# Substitutions in a minibinder against a cupin domain-containing protein

The target was a cupin domain-containing protein.

Target sequence: MGYRIVDPDDVEVPEGRPCEYRSLTDAGDLDNMAVNLFRADPGEQVPLAYHYHETQEEAFFVLSGTLSVETPERTYEVPEGHLFTVDPESPQRAHNPEDADERVELLAVGAPPAPDDAVAYDPEDD

Starting binder sequence: GKRKLTEEQKERIAERIFRFMIIQKEDDVEKKVKAFYYTFLNGSYLGKEETIKQLIKLVEKVKKKYEEENQ

Modelled complex:
Amino acid sequence: MGYRIVDPDDVEVPEGRPCEYRSLTDAGDLDNMAVNLFRADPGEQVPLAYHYHETQEEAFFVLSGTLSVETPERTYEVPEGHLFTVDPESPQRAHNPEDADERVELLAVGAPPAPDDAVAYDPEDD
Amino acid sequence: GKRKLTEEQKERIAERIFRFMIIQKEDDVEKKVKAFYYTFLNGSYLGKEETIKQLIKLVEKVKKKYEEENQ
Repeated sequence: MGYRIVDPDDVEVPEGRPCEYRSLTDAGDLDNMAVNLFRADPGEQVPLAYHYHETQEEAFFVLSGTLSVETPERTYEVPEGHLFTVDPESPQRAHNPEDADERVELLAVGAPPAPDDAVAYDPEDD
Repeated sequence: GKRKLTEEQKERIAERIFRFMIIQKEDDVEKKVKAFYYTFLNGSYLGKEETIKQLIKLVEKVKKKYEEENQ
């Protein structure tokens, strides 16, 4: 039994990711879900690459700006204050377009934990 | 609580990382392993530095096998 408050300002921003990322998962000692904060400037993307998860559901709640989500069928525009959800086996690339006039901030949630289920998707194959 | 990756999971992860490398046309194994770790594994598993070292070795093995099969 335990409770924690996490201040994102105290969370390390690791280098080498496509945009600013904070693992609230680790800071909050979560075992069964991932909760992470992303801030993407124009032209940056949230994931490592266009991909899908074999088993994990994902949800993106947009805190500010507008999130663009590329999928094989269409590009979605997700405005501030809205939730975008992704089923398993649904390829996507969440990003902030290069021509955007502001950064996008979002809270990403993923469950269940699935360390080996991320599969890169080649959009040239569709 | 934090969990350990099984050896089977590490092998599967290494294959997934290599697939990202092929699609993204990336040749730097260490760079890609670290990026994958911080994207998909960070905050959930014990032994970050050791895990990254092990994954680098496994991805190099997958890469070498691929190159031999495509000579």

All structures and outcomes below were computed from predicted complexes, and none was measured.

## Round 1: R16Y and F20A

The two helix 1 substitutions were together predicted to be harmless but no improvement, and were not kept. Binder Arg16 had formed a salt bridge with target Glu54, while Phe20 lay against the target's Leu48, Ala49, His51, Val119 and Ala120. Ala20 only grazed this patch, but the pose shifted and Tyr16 covered target Leu48 and Ala118 to Ala120. One ring may have compensated for the loss of the other.

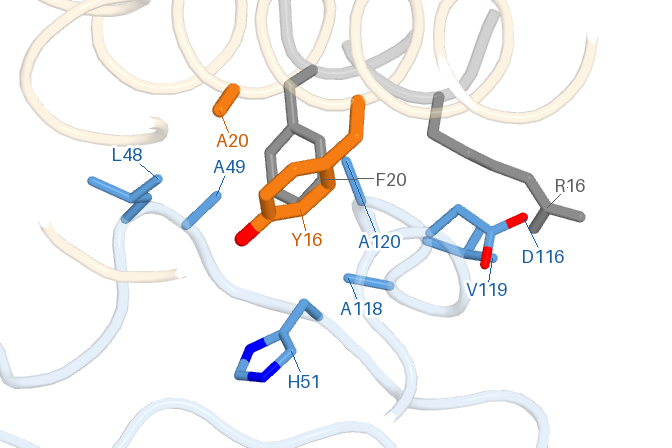
R16Y and F20A near target Leu48, His51 and Val119, with old side chains gray, new ones orange and target residues blue. In every panel, a dashed line is a polar contact in that particular model; the text counts only contacts that most of the models share.

## Round 2: L5Q and F20L

This pair was expected to reduce affinity and was dropped. The variant could not be placed reliably on the target. Polar glutamine replaced the binder's N-terminal loop leucine, which had rested on target Pro115, and Leu20 offered less surface than phenylalanine, with no new ring nearby. Either could have weakened the nonpolar packing.

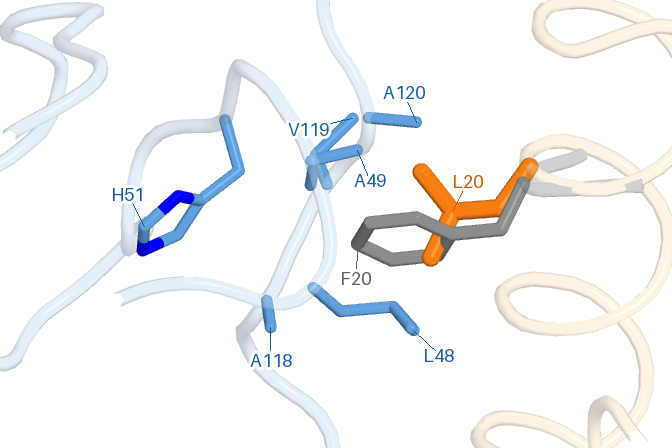
F20L overlaid on the earlier pose, beside target Ala49, His51 and Val119.

## Round 3: F36Y and L41T

A large gain in affinity was expected from these helix 2 substitutions, and the variant became the working design. Binder Tyr36 lay against target Leu48 as phenylalanine had, whereas Thr41 gave up leucine's contact with target Pro115. Nearby, binder Ala35 gained a backbone hydrogen bond to target Arg17 and contact with Leu48, and binder Tyr38 reached target Tyr21. Helix 2 may have seated better, although neither substitution could be credited alone.

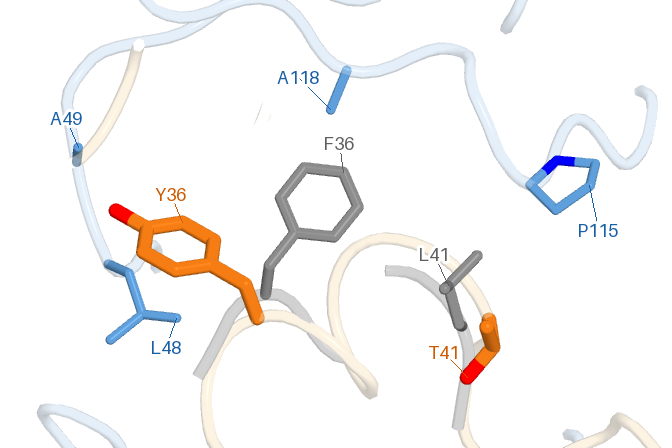
F36Y and L41T with target Leu48 and Pro115.

## Round 4: I13L and F40V

The combination was predicted to be very harmful and was discarded. Binder Ile13 in helix 1 and Phe40 in helix 2 had both pressed against target Pro115 and Asp116, with Phe40 also reaching Ala118. No dependable pose emerged. Reshaping one side chain while shrinking the other plausibly spoiled their shared fit to this target loop.

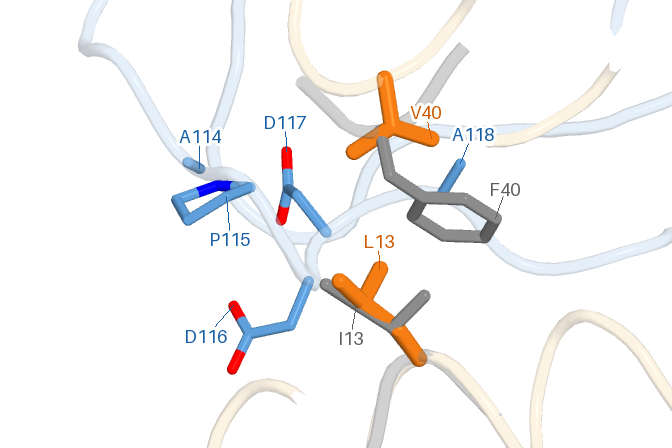
F40V and I13L superimposed on the earlier pose, near target Pro115, Asp116 and Ala118.

## Round 5: R19Q and Q24E

These helix 1 substitutions were expected to enhance affinity greatly and entered the working design. Binder Arg19 had formed a salt bridge with target Asp125 and a hydrogen bond to the Ala120 backbone, while binder Gln24 had hydrogen-bonded to the backbone of target Leu48. Both replacements made only faint contact, so local interactions did not explain the gain. It may have arisen at the binder's N-terminus, where Lys2 acquired bonds to target Asp29 and Asp31, and Arg3 to target Asn32.

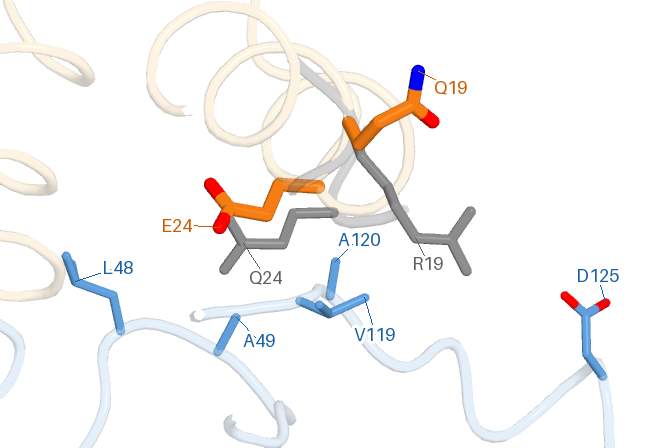
Q24E and R19Q with target Leu48, Ala49, Ala120 and Asp125.

## Round 6: F40Y and L46E

Predicted to be strongly harmful, this pair was not retained. Binder Tyr40 still met target Pro115 and Ala118 but lost Asp116, and loop position 46 had no consistent target contact as either leucine or glutamate. The N-terminal bonds gained in round 5 disappeared, suggesting an effect beyond the substituted sites.

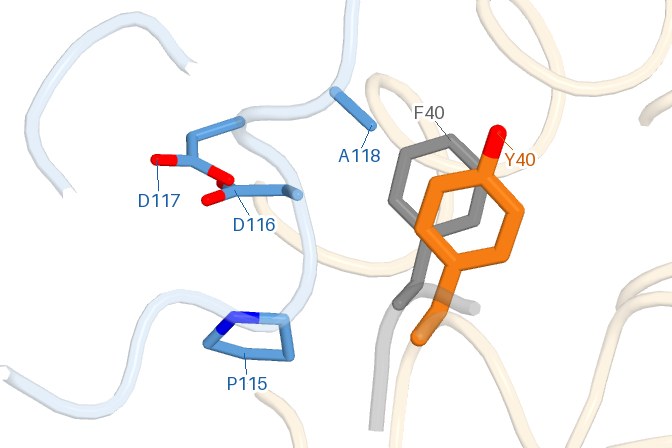
F40Y beside target Pro115, Asp116 and Ala118.

## Round 7: G1H and Y36P

Affinity was expected to fall sharply, and the working design stayed unchanged. Binder His1 hydrogen-bonded to target Asp31, replacing glycine's backbone bond to Asp29, and the round 5 bonds from binder Lys2 and Arg3 were again lost. Binder Pro36 still touched target Leu48, but proline lacks a backbone amide hydrogen and may have strained helix 2.

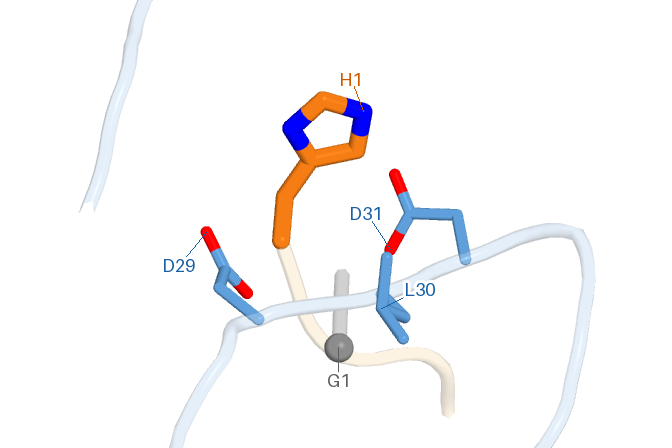
G1H beside target Asp29, Leu30 and Asp31.

## Round 8: R3A and F20Q

These substitutions were predicted to be highly harmful and were set aside. The variant's placement was uncertain. Alanine could not reproduce the side-chain hydrogen bonding of binder Arg3, which had engaged target Asn32. Glutamine was probably also a poor replacement for the Phe20 ring against the largely nonpolar surface of target Ala49, His51 and Ala118 to Ala120.

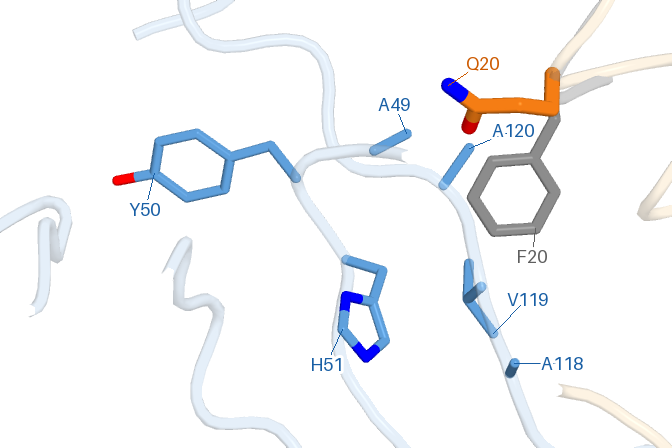
F20Q laid over the earlier pose, with target Ala49, His51 and Ala118 to Ala120.

## Round 9: K34E and F40Y

This helix 2 pair was predicted to be helpful and was carried into the working design. Binder Tyr40 preserved phenylalanine's contacts with target Pro115, Asp116 and Ala118, and added a hydrogen bond to the Ala118 backbone. Binder position 34 made no lasting target contact before or after. The new bond was a plausible contributor, but F40Y had neither formed it nor fared well alongside L46E in round 6, so the accompanying substitution evidently mattered.

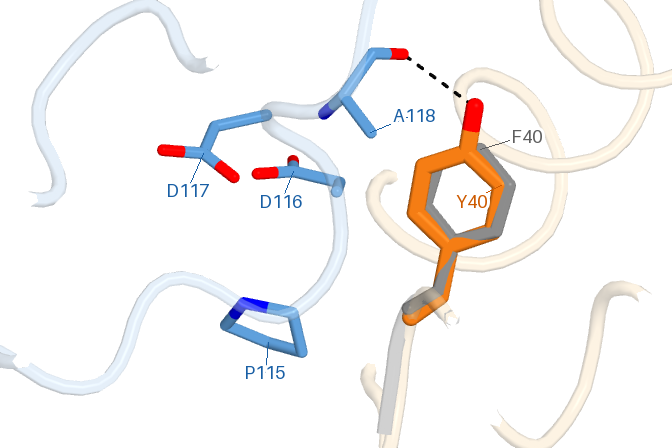
F40Y with target residues Pro115 to Ala118.

## Round 10: Q9L and F20Y

A steep reduction in affinity was expected for this helix 1 pair, which was not kept. Binder Gln9 had only brushed target Pro115 and Asp116, whereas Phe20 sat centrally against target Ala49, His51 and Ala118 to Ala120. A hydroxyl might have been difficult to accommodate there, but without a trustworthy pose the cause remained open.

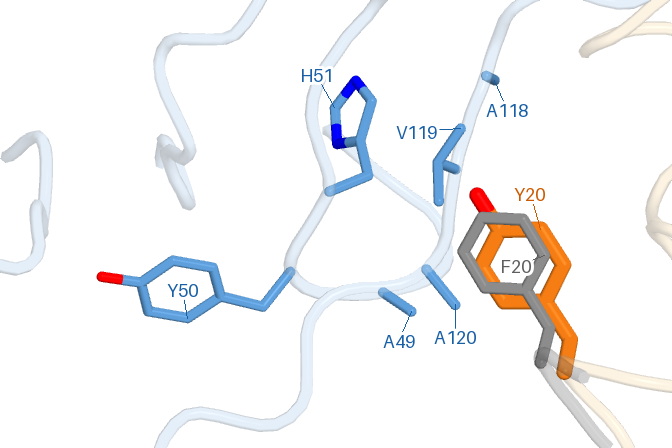
F20Y near target Ala49, His51 and Val119.

## Round 11: I13N and A35E

The variant was predicted to bind far more weakly and was dropped. It had no well-defined placement. Asparagine put a polar group where binder Ile13 had met target Pro115 and Asp116. Glutamate added bulk and charge where binder Ala35 had approached target Leu48 and Arg17, and may have crowded that close contact.

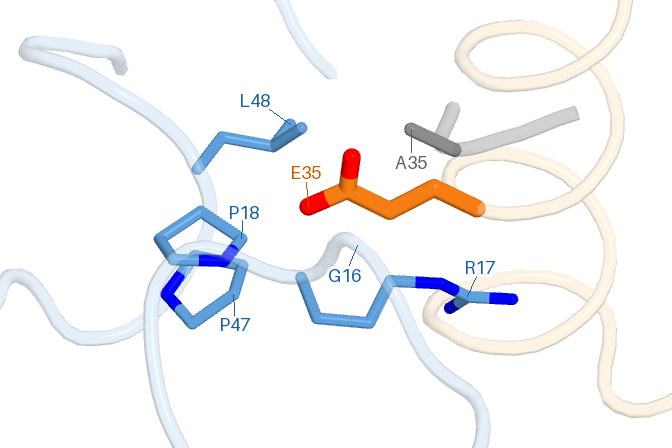
A35E near target Gly16, Arg17 and Leu48.

## Round 12: R12K and A35K

Together, these were predicted to be severely harmful and were not adopted. Binder Arg12 in helix 1 had formed a salt bridge with target Glu54 and lain against Asp116. Lysine kept the charge but had less reach and fewer hydrogen-bond donors. The pose was again unresolved, and poor results with both charges at binder position 35 were compatible with a shortage of space there.

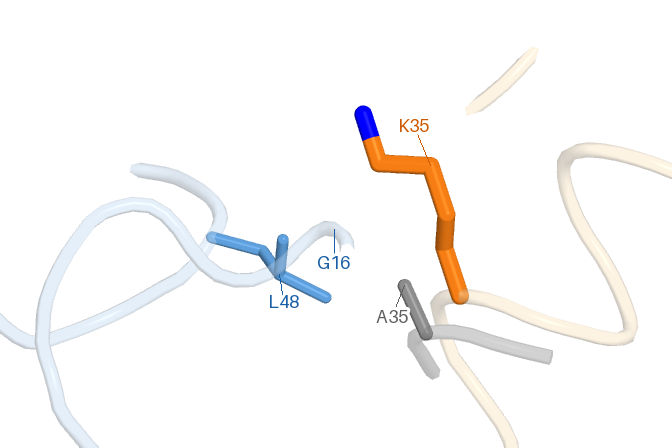
A35K beside target Gly16 and Leu48.

## Round 13: R3P and G43M

The two loop substitutions were expected to reduce affinity greatly and were discarded. No credible pose was obtained. Proline removed the hydrogen-bond donors available to binder Arg3, which had bonded to target Asn32 and the Asp31 backbone. Binder Gly43 had only skimmed target Asp26, but methionine could have crowded or stiffened the loop after helix 2.

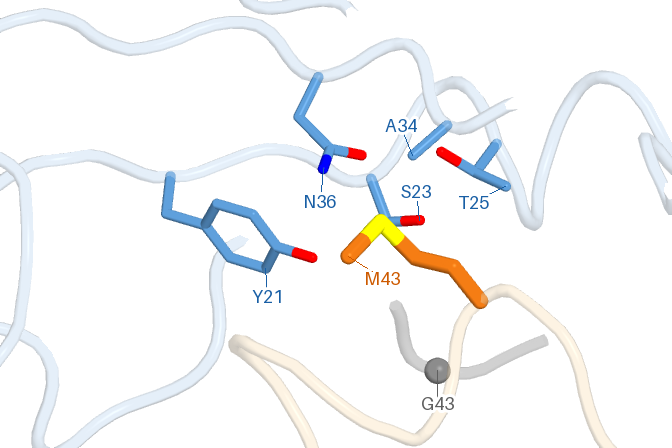
G43M superimposed on the earlier pose, near target Tyr21, Ser23, Thr25 and Asn36.

## Round 14: A35G and Y36P

This adjacent pair was predicted to be very harmful, leaving the working design as it was. Binder Ala35 and Tyr36 had both contacted target Leu48, and the variant could not be positioned with confidence. Glycine and proline both disfavor helices, so they may have disrupted the segment facing target Arg17 and Leu48.

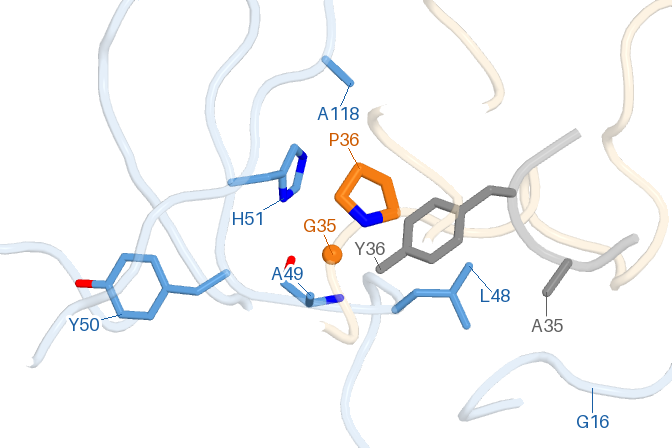
A35G and Y36P overlaid on the earlier pose, near target Gly16, Leu48 and Ala49.

## Round 15: F20Y and E24N

Much lower affinity was expected, and neither substitution was kept. Binder Tyr20 retained contact with target Ala49, His51 and Ala120 but lost Ala118 and Val119. Binder Asn24 remained peripheral, like the glutamate it replaced. Taken with round 10, this suggested that tyrosine fitted position 20 less well than phenylalanine, although it was never tested alone.

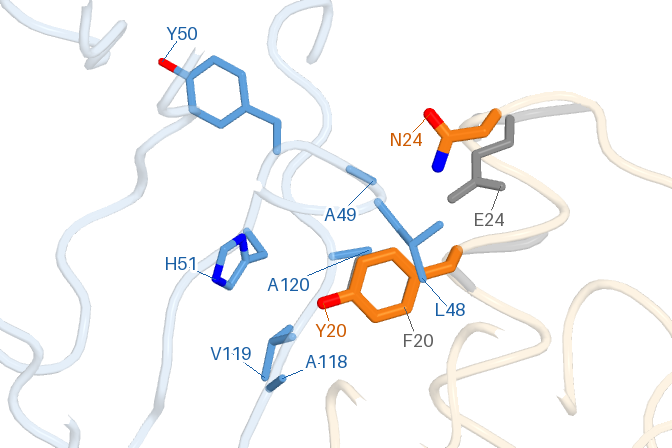
F20Y and E24N with target Leu48, Ala49, His51 and Ala118 to Ala120.

## Round 16: I23K and Y40F

These substitutions were predicted to be harmful and were not carried forward. In helix 1, binder Lys23 kept isoleucine's contact with target Ala120 but lost Asp122, despite their opposite charges. Binder Phe40 preserved the ring's packing but lacked the hydrogen bond to the target Ala118 backbone. The result was consistent with a useful hydroxyl, though the loss at position 23 could also account for it.

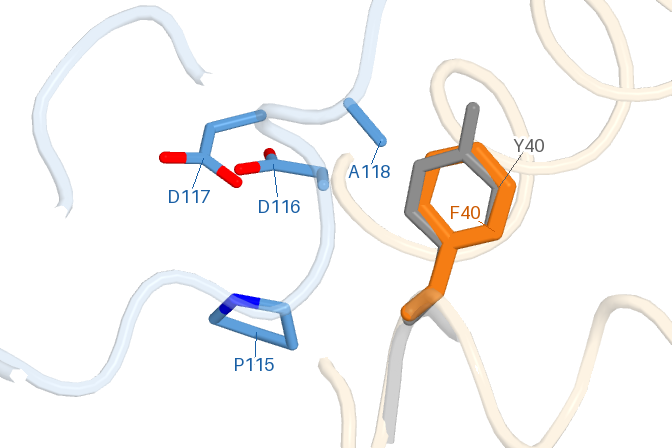
Y40F beside target Pro115, Asp116 and Ala118.

## Round 17: K32Q and Y38F

This helix 2 pair was expected to reduce affinity substantially and was dropped. Binder position 32 only grazed target Leu48 in either form. Binder Phe38 stayed against target Pro14 but exchanged tyrosine's packing against target Tyr21 for a backbone hydrogen bond. Bonds from binder Lys2, Arg3 and Ala35 to target Asp31, Asn32 and Arg17, respectively, were also lost, suggesting a wider loosening of the interface.

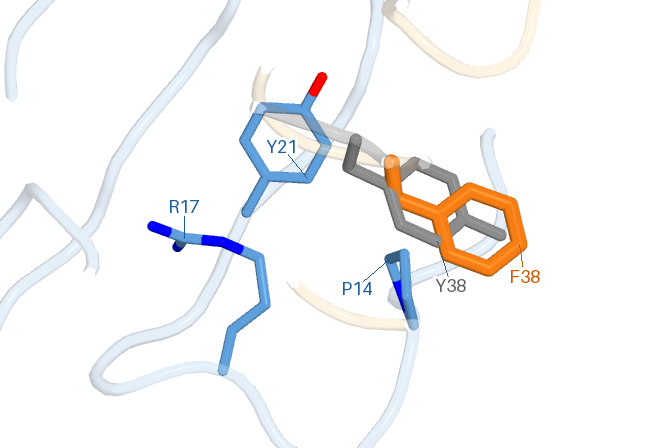
Y38F with target Pro14, Arg17 and Tyr21.

## The final design and what the target favored

The best design came from round 9 and carried R19Q, Q24E, K34E, F36Y, F40Y and L41T. Its interface was modelled with confidence, and its predicted affinity far exceeded that of the starting binder.

Final binder sequence: GKRKLTEEQKERIAERIFQFMIIEKEDDVEKKVEAYYYTYTNGSYLGKEETIKQLIKLVEKVKKKYEEENQ

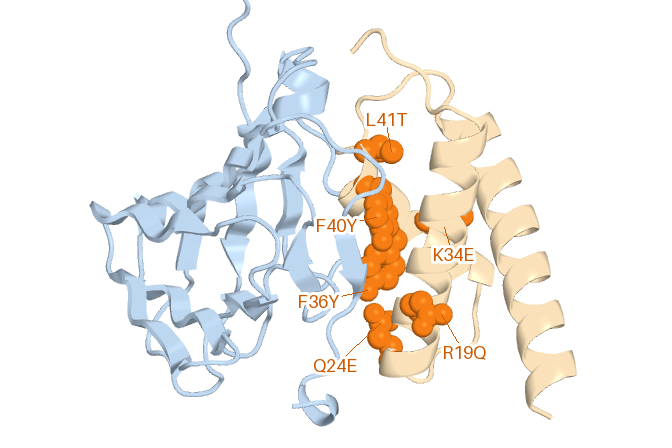
The final complex, with the target pale blue, the binder pale orange and side chains differing from the start shown as orange spheres.

Because substitutions were made in pairs, preferences at single positions remained inferences. The predictions favored nonpolar packing along target Pro115 to Ala120 and the neighboring Ala49 and His51, supplied by binder Leu5, Ile13, Phe20, Ile23, Tyr40 and Tyr45. Position 20 appeared to suit phenylalanine, whose removal was tolerated only alongside Tyr16. Tyrosine appeared to suit position 40 when it could hydrogen-bond to the target Ala118 backbone.

Around target Arg17 and Leu48, the models favored an intact helix 2 with a small alanine at 35, tyrosine at 36 and hydrogen-bonding Thr39, while binder Tyr38 covered target Pro14 and Tyr21. Polar anchors came from binder Arg12 and Arg16 pairing with target Glu54, binder Gly1 to Arg3 bonding to target Asp29, Asp31 and Asn32, and binder Asn42 bonding to target Ser23 and Asn36.

The predictions argued against proline or glycine in the contacting part of helix 2, long charged side chains at binder position 35, and replacing Arg3 or Ile13. They did not require every contact to be preserved: the two largest predicted gains came as binder positions 19, 24 and 41 withdrew from the target and new hydrogen bonds formed elsewhere.